Side-chain replacements in a minibinder against a Flammeovirga T9SS sorting domain

An arginine, the last residue of the target chain, marked one edge of the binding site, which otherwise consisted of strands and neighbouring loops. The target was a T9SS type A sorting domain-containing protein from Flammeovirga, possibly a single domain of it, and the binder was an 86-residue helical miniprotein. Every structure and binding outcome described here was computed, not measured.

Target sequence: MLLKKIKRSKKKNTSQNKWMVYPTLVYDITKIHTPLPTDKFSICIKCINDKIIFESEGCGITDINMSKFDKGIYNIYIHYKGGQYYSRVLKR

Starting binder: SEEREEKLEAVIKMIFEIIDEAAEELSKKYDPKIVERVKKEMKKEFAEFLEDLNEDGQLEIFVKSEDPKEIIYDAFENNAEYVQQQ

This is the structural model for those sequences.
Amino acid sequence: MLLKKIKRSKKKNTSQNKWMVYPTLVYDITKIHTPLPTDKFSICIKCINDKIIFESEGCGITDINMSKFDKGIYNIYIHYKGGQYYSRVLKR
Amino acid sequence: SEEREEKLEAVIKMIFEIIDEAAEELSKKYDPKIVERVKKEMKKEFAEFLEDLNEDGQLEIFVKSEDPKEIIYDAFENNAEYVQQQ
């Protein structure tokens, strides 16, 4: 007996399925977006002179509160199992 | 002071020109309608950022950054990628 092919409607992809930091112009809070809600990571934020100013860990979509950071340019490094992600942000 | 406002206006003009250049390049990679929306948002956000820096006396430090084009391009592409994935 042949399995009946199930025709599926095209699903519109509207979810964040990638590692991302957004927004990158930040008043107070930026978010770490993970592909899965169970994804774990560590985060390291350095100012432009490479000094580490923040380190933490997270799981899934995670808020990073930058409200007390001085205005300027920061480098955000995210490390996870199997890779890393890098983003530059501007603190307003 | 009038001199500080003239410097601010000149820096804003320079940054807007860089944003326009980045938009032209990114329109080759992303939907031009998305790029146009992001371009307008970038100009607004950067003008406000530069005004804040100028109020704090930090405008010249930012202008002396070695990579203003790289900073703007990275932010622009991040925003375009985010909007496209929505």

In the starting model, binder helix 2 faced target L25, K71, L90 and R92, and helix 3 touched I73. Helix 4 ran from target I73 and R88 toward M20 and Y22. Each trial was made on the running best and compared with it.

In trial 1, N79E was predicted to make binding stronger. The asparagine, in helix 4, had rested against target Y22. Glutamate kept that contact and added a hydrogen bond to the tyrosine, a plausible source of the gain. The replacement was carried forward.

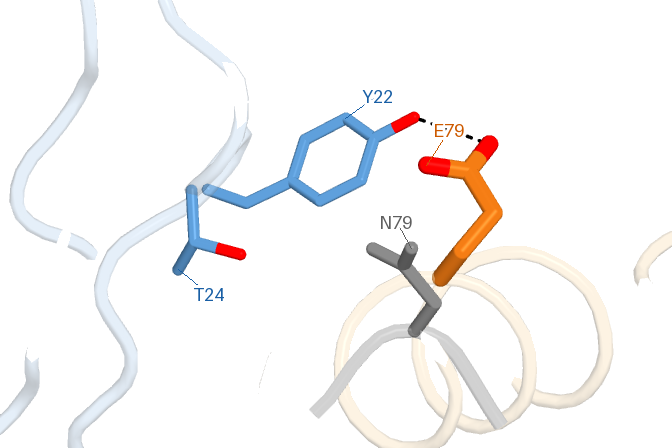
N79E beside target Y22 and T24, with the old side chain gray, the new one orange and target residues blue. These views use one predicted model apiece and draw its polar contacts as dashes; only those that persist from model to model count as bonds in the text.

In trial 2, swapping in D56K left a much weaker predicted binder. The helix 2 aspartate had formed a salt bridge with target K71, and the variant could not be placed reliably on the target. Exchanging that attraction for two facing positive charges was a likely cause. D56 was retained.

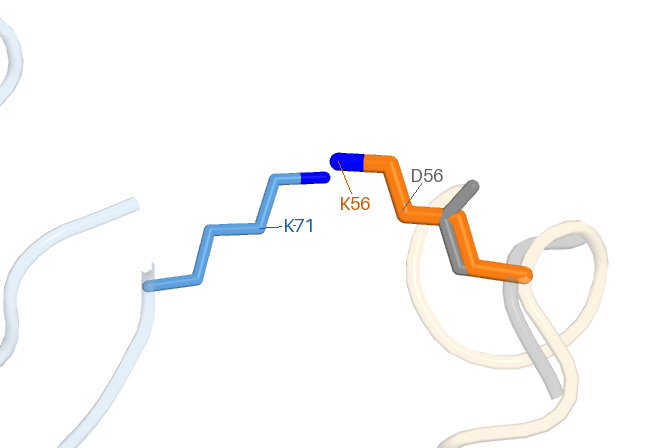
D56K near target K71, with the variant laid onto the earlier design's pose.

In trial 3, E45Y+E79Y appeared neutral for predicted binding. Position 45, in helix 2, gave up a salt bridge with target R92. Its tyrosine instead lay against L25, V26, Y27, L90 and R92 and hydrogen-bonded to the target backbone. Binder Y79 still touched target Y22 but lacked the glutamate's hydrogen bond. Gains and losses may have cancelled, and neither replacement was kept.

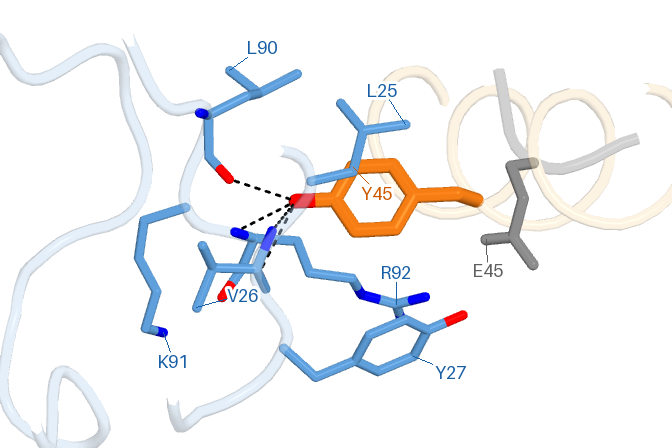
E45Y among target L25, V26, Y27, L90, K91 and R92.

In trial 4, F49K+D67E made predicted binding far weaker, and no dependable binding arrangement emerged. F49, in helix 2, had packed against target L90 and R92, whereas the binder's loop residue D67 had no lasting contact. Placing a positive charge beside a leucine and an arginine was the more obvious liability, although the replacements were not tested separately. Both were discarded.

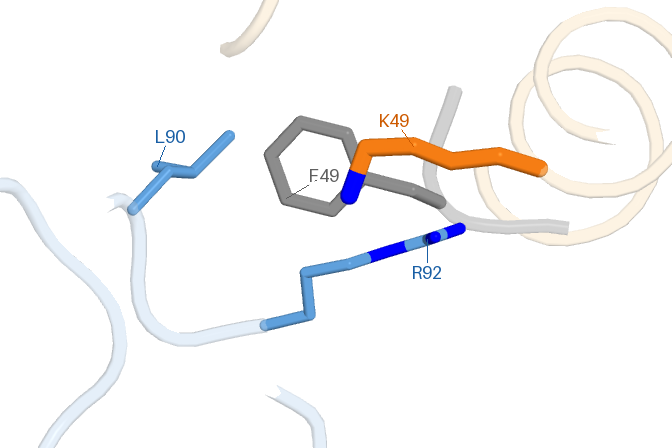
F49K next to target L90 and R92.

In trial 5, introducing I71T gave a much poorer predicted binder, again without a reliable placement. The helix 4 isoleucine had leaned on target I73. Threonine may have brought a hydroxyl into a nonpolar contact that offered it no hydrogen-bonding partner. The running best was unchanged.

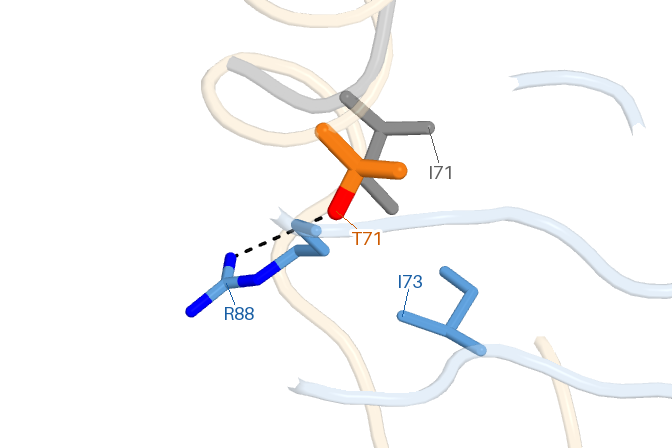
I71T near target I73 and R88.

In trial 6, D74E seemed to help binding in the prediction. In the running best, this helix 4 aspartate only grazed target T24 and R88. Glutamate formed a salt bridge with R88, and this firmer engagement of the arginine probably explained the improvement. E74 was adopted.

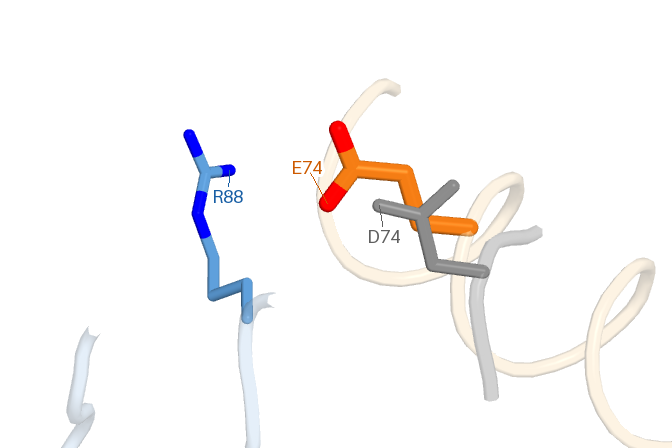
D74E facing target R88.

In trial 7, A75I+Y82W was predicted to make binding far stronger. Both positions lay in helix 4. Alanine had scarcely reached target T24 and L25, whereas isoleucine packed against both and also against R88, V89 and L90. Tryptophan preserved the tyrosine's contacts with target M20 and Y22 and extended to H33. The larger side chains probably buried more nonpolar surface, but their separate contributions were unknown.

The binder also shifted. Its E41, E48 and F49 gained contacts with target L25, R92 and G72, respectively, while F46 left L25, D56 lost its salt bridge with K71, and E79 lost its hydrogen bond to Y22. Both replacements entered the running best.

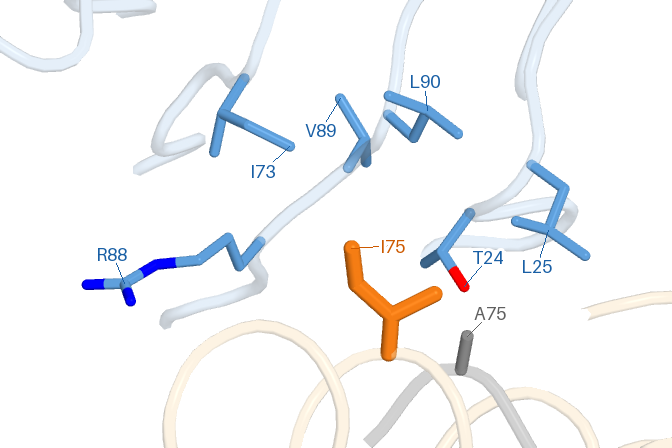
A75I surrounded by target T24, L25, I73, R88, V89 and L90.

In trial 8, swapping in F49Y+D52E, both in helix 2, left a much weaker predicted binder. F49 had contacted target K71, G72, L90 and R92; tyrosine kept G72 and L90 and gained I73 but lost the other two. E52 still touched target K71 without the salt bridge that D52 had made. Binder E48 also lost its salt bridge with R92, although E41 gained one. The added hydroxyl or the longer acid may have disturbed the fit of this helix, and the pair was dropped.

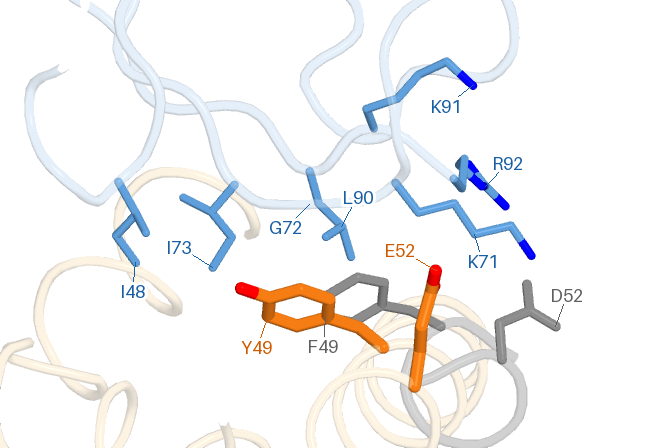
F49Y and D52E with target I48, K71, G72, I73, L90, K91 and R92.

In trial 9, E17S+I71A appeared to improve predicted binding. Position 17, in helix 1, had no persistent target contact before or after. A71 touched target I73 and R88, as the isoleucine had. Elsewhere, the backbone of binder I75 gained a hydrogen bond to target T24, and D52 lost its salt bridge with K71. These contacts did not clearly explain the gain or assign it to either replacement. Given the earlier threonine result, on a different background, polarity may have mattered more than size at position 71. Both replacements were kept.

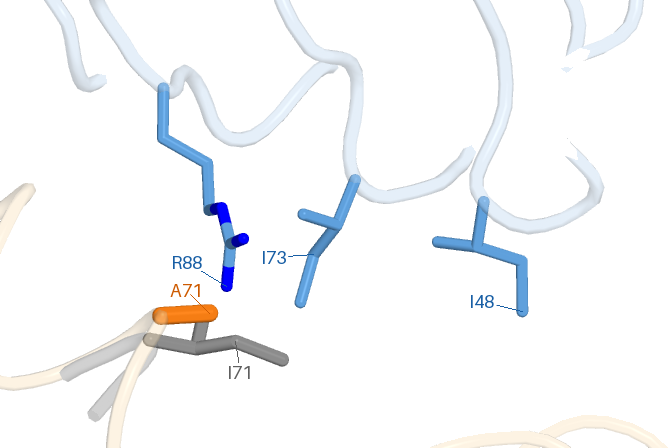
I71A near target I48, I73 and R88.

In trial 10, I61T made no appreciable difference to predicted binding. Neither side chain at this helix 3 position engaged the target consistently, so the added polarity had little at the interface to affect. I61 remained.

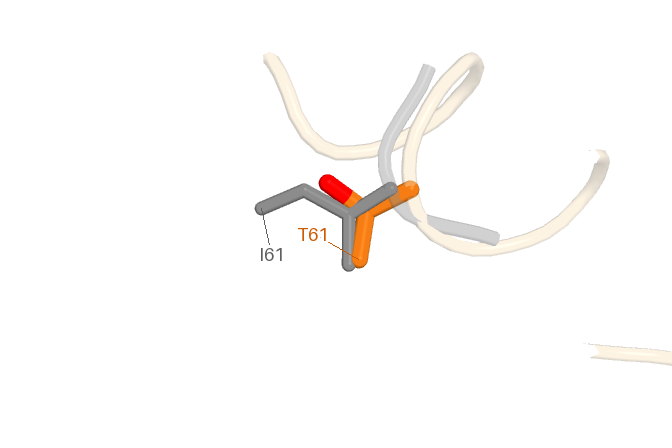
I61T, with no target residue close enough to be drawn.

In trial 11, substituting D56E gave an about equally good predicted binder. By then the aspartate only brushed target K71, and the longer glutamate restored a salt bridge. Together with the lysine result, this suggested that avoiding repulsion here mattered more than completing the ion pair. The replacement was not adopted.

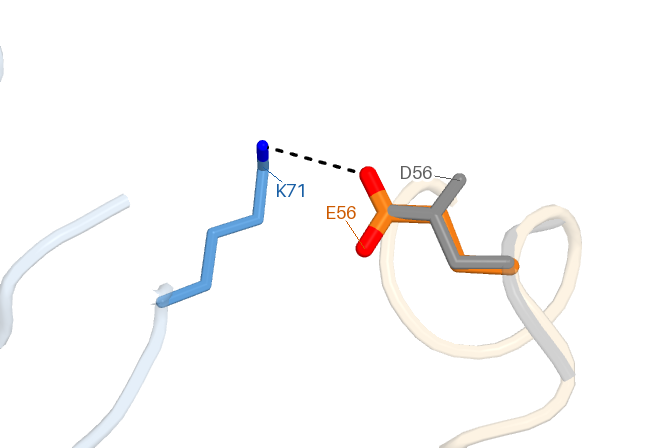
D56E beside target K71.

In trial 12, E70A+E74N seemed to hurt predicted binding severely. In helix 4, E70 had been in marginal contact with target R88, while E74 formed a salt bridge with it and a hydrogen bond to Y86. The variant bound in a different orientation, with A70 making no sustained contact and N74 only skimming target Y27. Removing two negative charges near R88 may have destabilized the original arrangement. Neither change was kept.

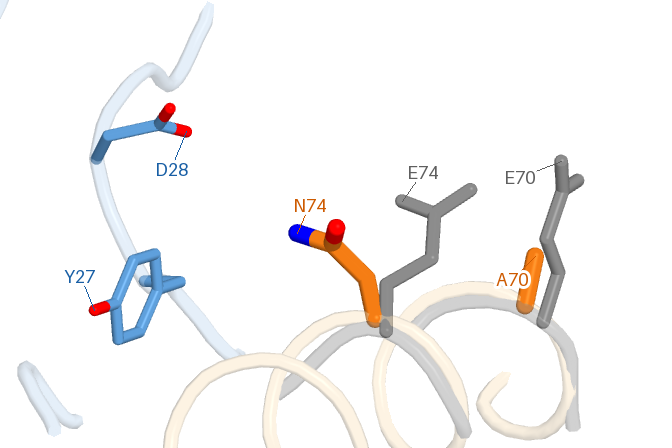
E74N and E70A with target Y27 and D28, the old binder laid onto the new pose.

In trial 13, I75A+E79R was predicted to make binding far weaker, with no trustworthy model of the complex. I75 had packed against target T24, L25 and R88 through L90. E79 had by then settled against Y22 and L25, hydrogen-bonding to T24 and to the backbone of T24 and L25. Alanine could not fill the same space, and an arginine side chain donates hydrogen bonds where glutamate accepts them, so either change could have been responsible. The running best stood.

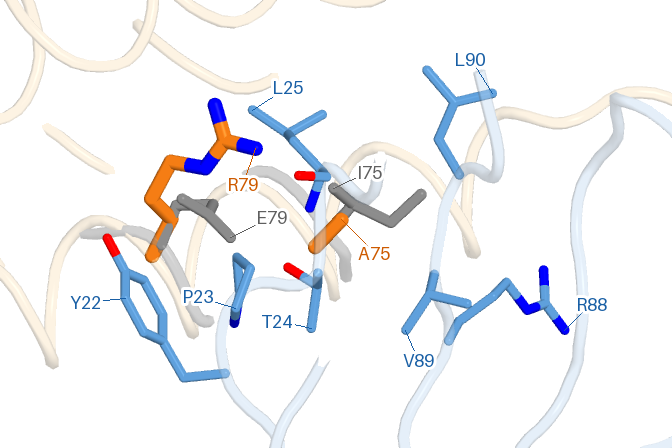
I75A and E79R near target Y22 to L25 and R88 to L90, with the variant laid onto the earlier design's pose.

In trial 14, swapping in E74N+Q85N left a predicted binder of about the same strength. N74 replaced the glutamate's links to target Y86 and R88 with hydrogen bonds to S87 and the R88 backbone, and it packed on R88. Binder E66 picked up a salt bridge with R88, and N78 a hydrogen bond to S87, possibly compensating. Position 85, near the end of helix 4, made only glancing contacts as either residue. The pair was not carried forward.

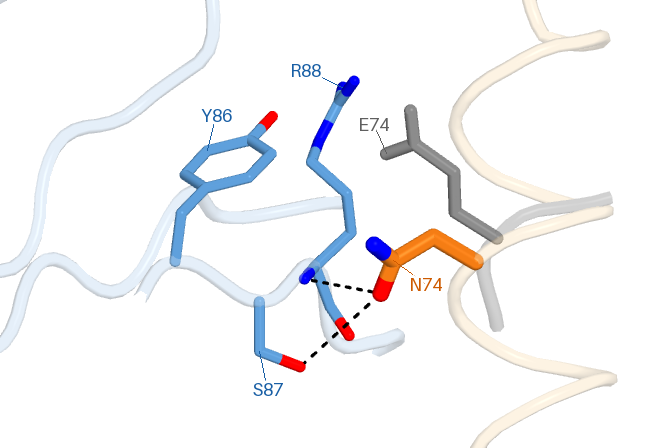
E74N with target Y86, S87 and R88.

In trial 15, E74N alone looked neutral for predicted binding. The asparagine again hydrogen-bonded to target S87 and the R88 backbone, and binder N78 again reached S87. A neutral polar side chain could evidently stand in for the salt bridge on this background. The large loss in trial 12 therefore pointed to E70A, alone or combined with E74N. E74 was retained.

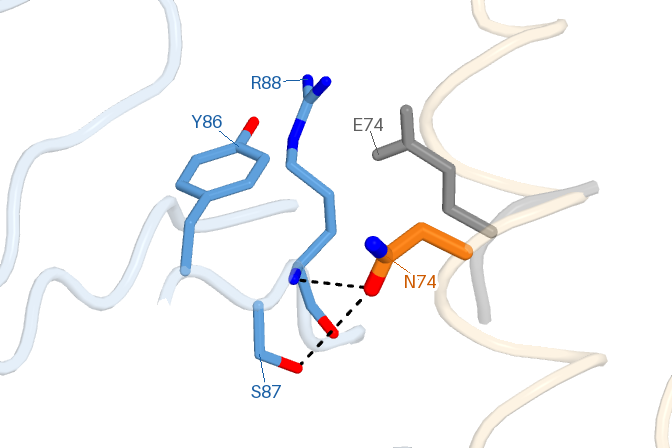
E74N on its own, facing target Y86, S87 and R88.

In trial 16, K69R+Q85N left predicted binding essentially unchanged. Position 69, in helix 4, stayed clear of the target as lysine or arginine. Q85 had only grazed target Q16, K18 and M20, and the shorter asparagine lost these contacts at no apparent cost. Neither replacement was adopted.

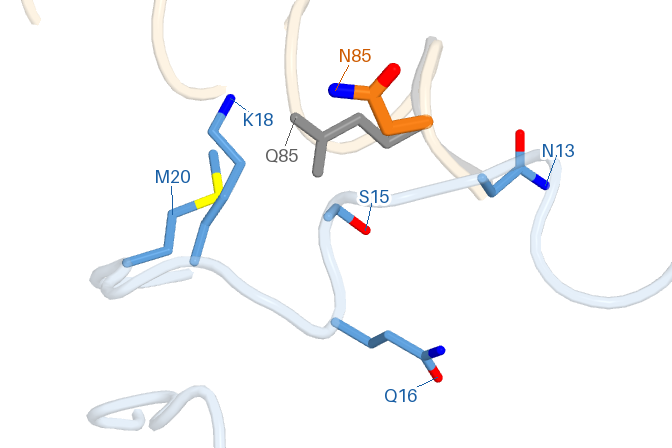
Q85N near target N13, S15, Q16, K18 and M20.

The best design overall came from trial 9 and carried E17S+I71A+D74E+A75I+N79E+Y82W. It was predicted to bind far better than the starting design, with a confidently modelled interface.

Final binder: SEEREEKLEAVIKMIFSIIDEAAEELSKKYDPKIVERVKKEMKKEFAEFLEDLNEDGQLEIFVKSEDPKEAIYEIFENEAEWVQQQ

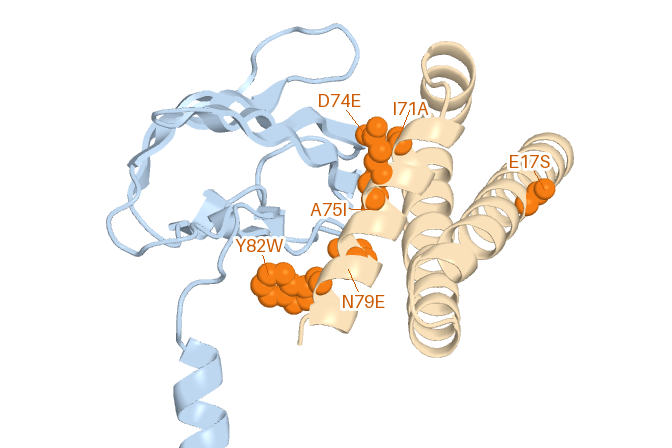
The final complex, with the target pale blue, the binder pale orange and side chains that differ from the start as orange spheres.

The predictions favored a nonpolar centre bordered by polar and acidic side chains. Binder I75 and F49 covered the surface around target L90, and W82 lay against M20, Y22 and H33. Position 71, facing target I73, accommodated isoleucine or alanine. At position 79, glutamate supplied hydrogen-bond acceptors for the target's T24 and L25 loop. Position 74 suited glutamate or asparagine, each engaging the strand around target R88, while binder E45, E48 and E81 paired with target R92 and K18.

The predictions argued against lysine at binder position 56, opposite target K71, and against threonine at 71. In paired replacements, they also disfavored lysine or tyrosine at 49, glutamate at 52, alanine at 75, arginine at 79, and the joint loss of the acids at 70 and 74. Changes at peripheral positions 61, 69 and 85 offered no predicted benefit, and an added salt bridge or more extensive contact did not always bring one.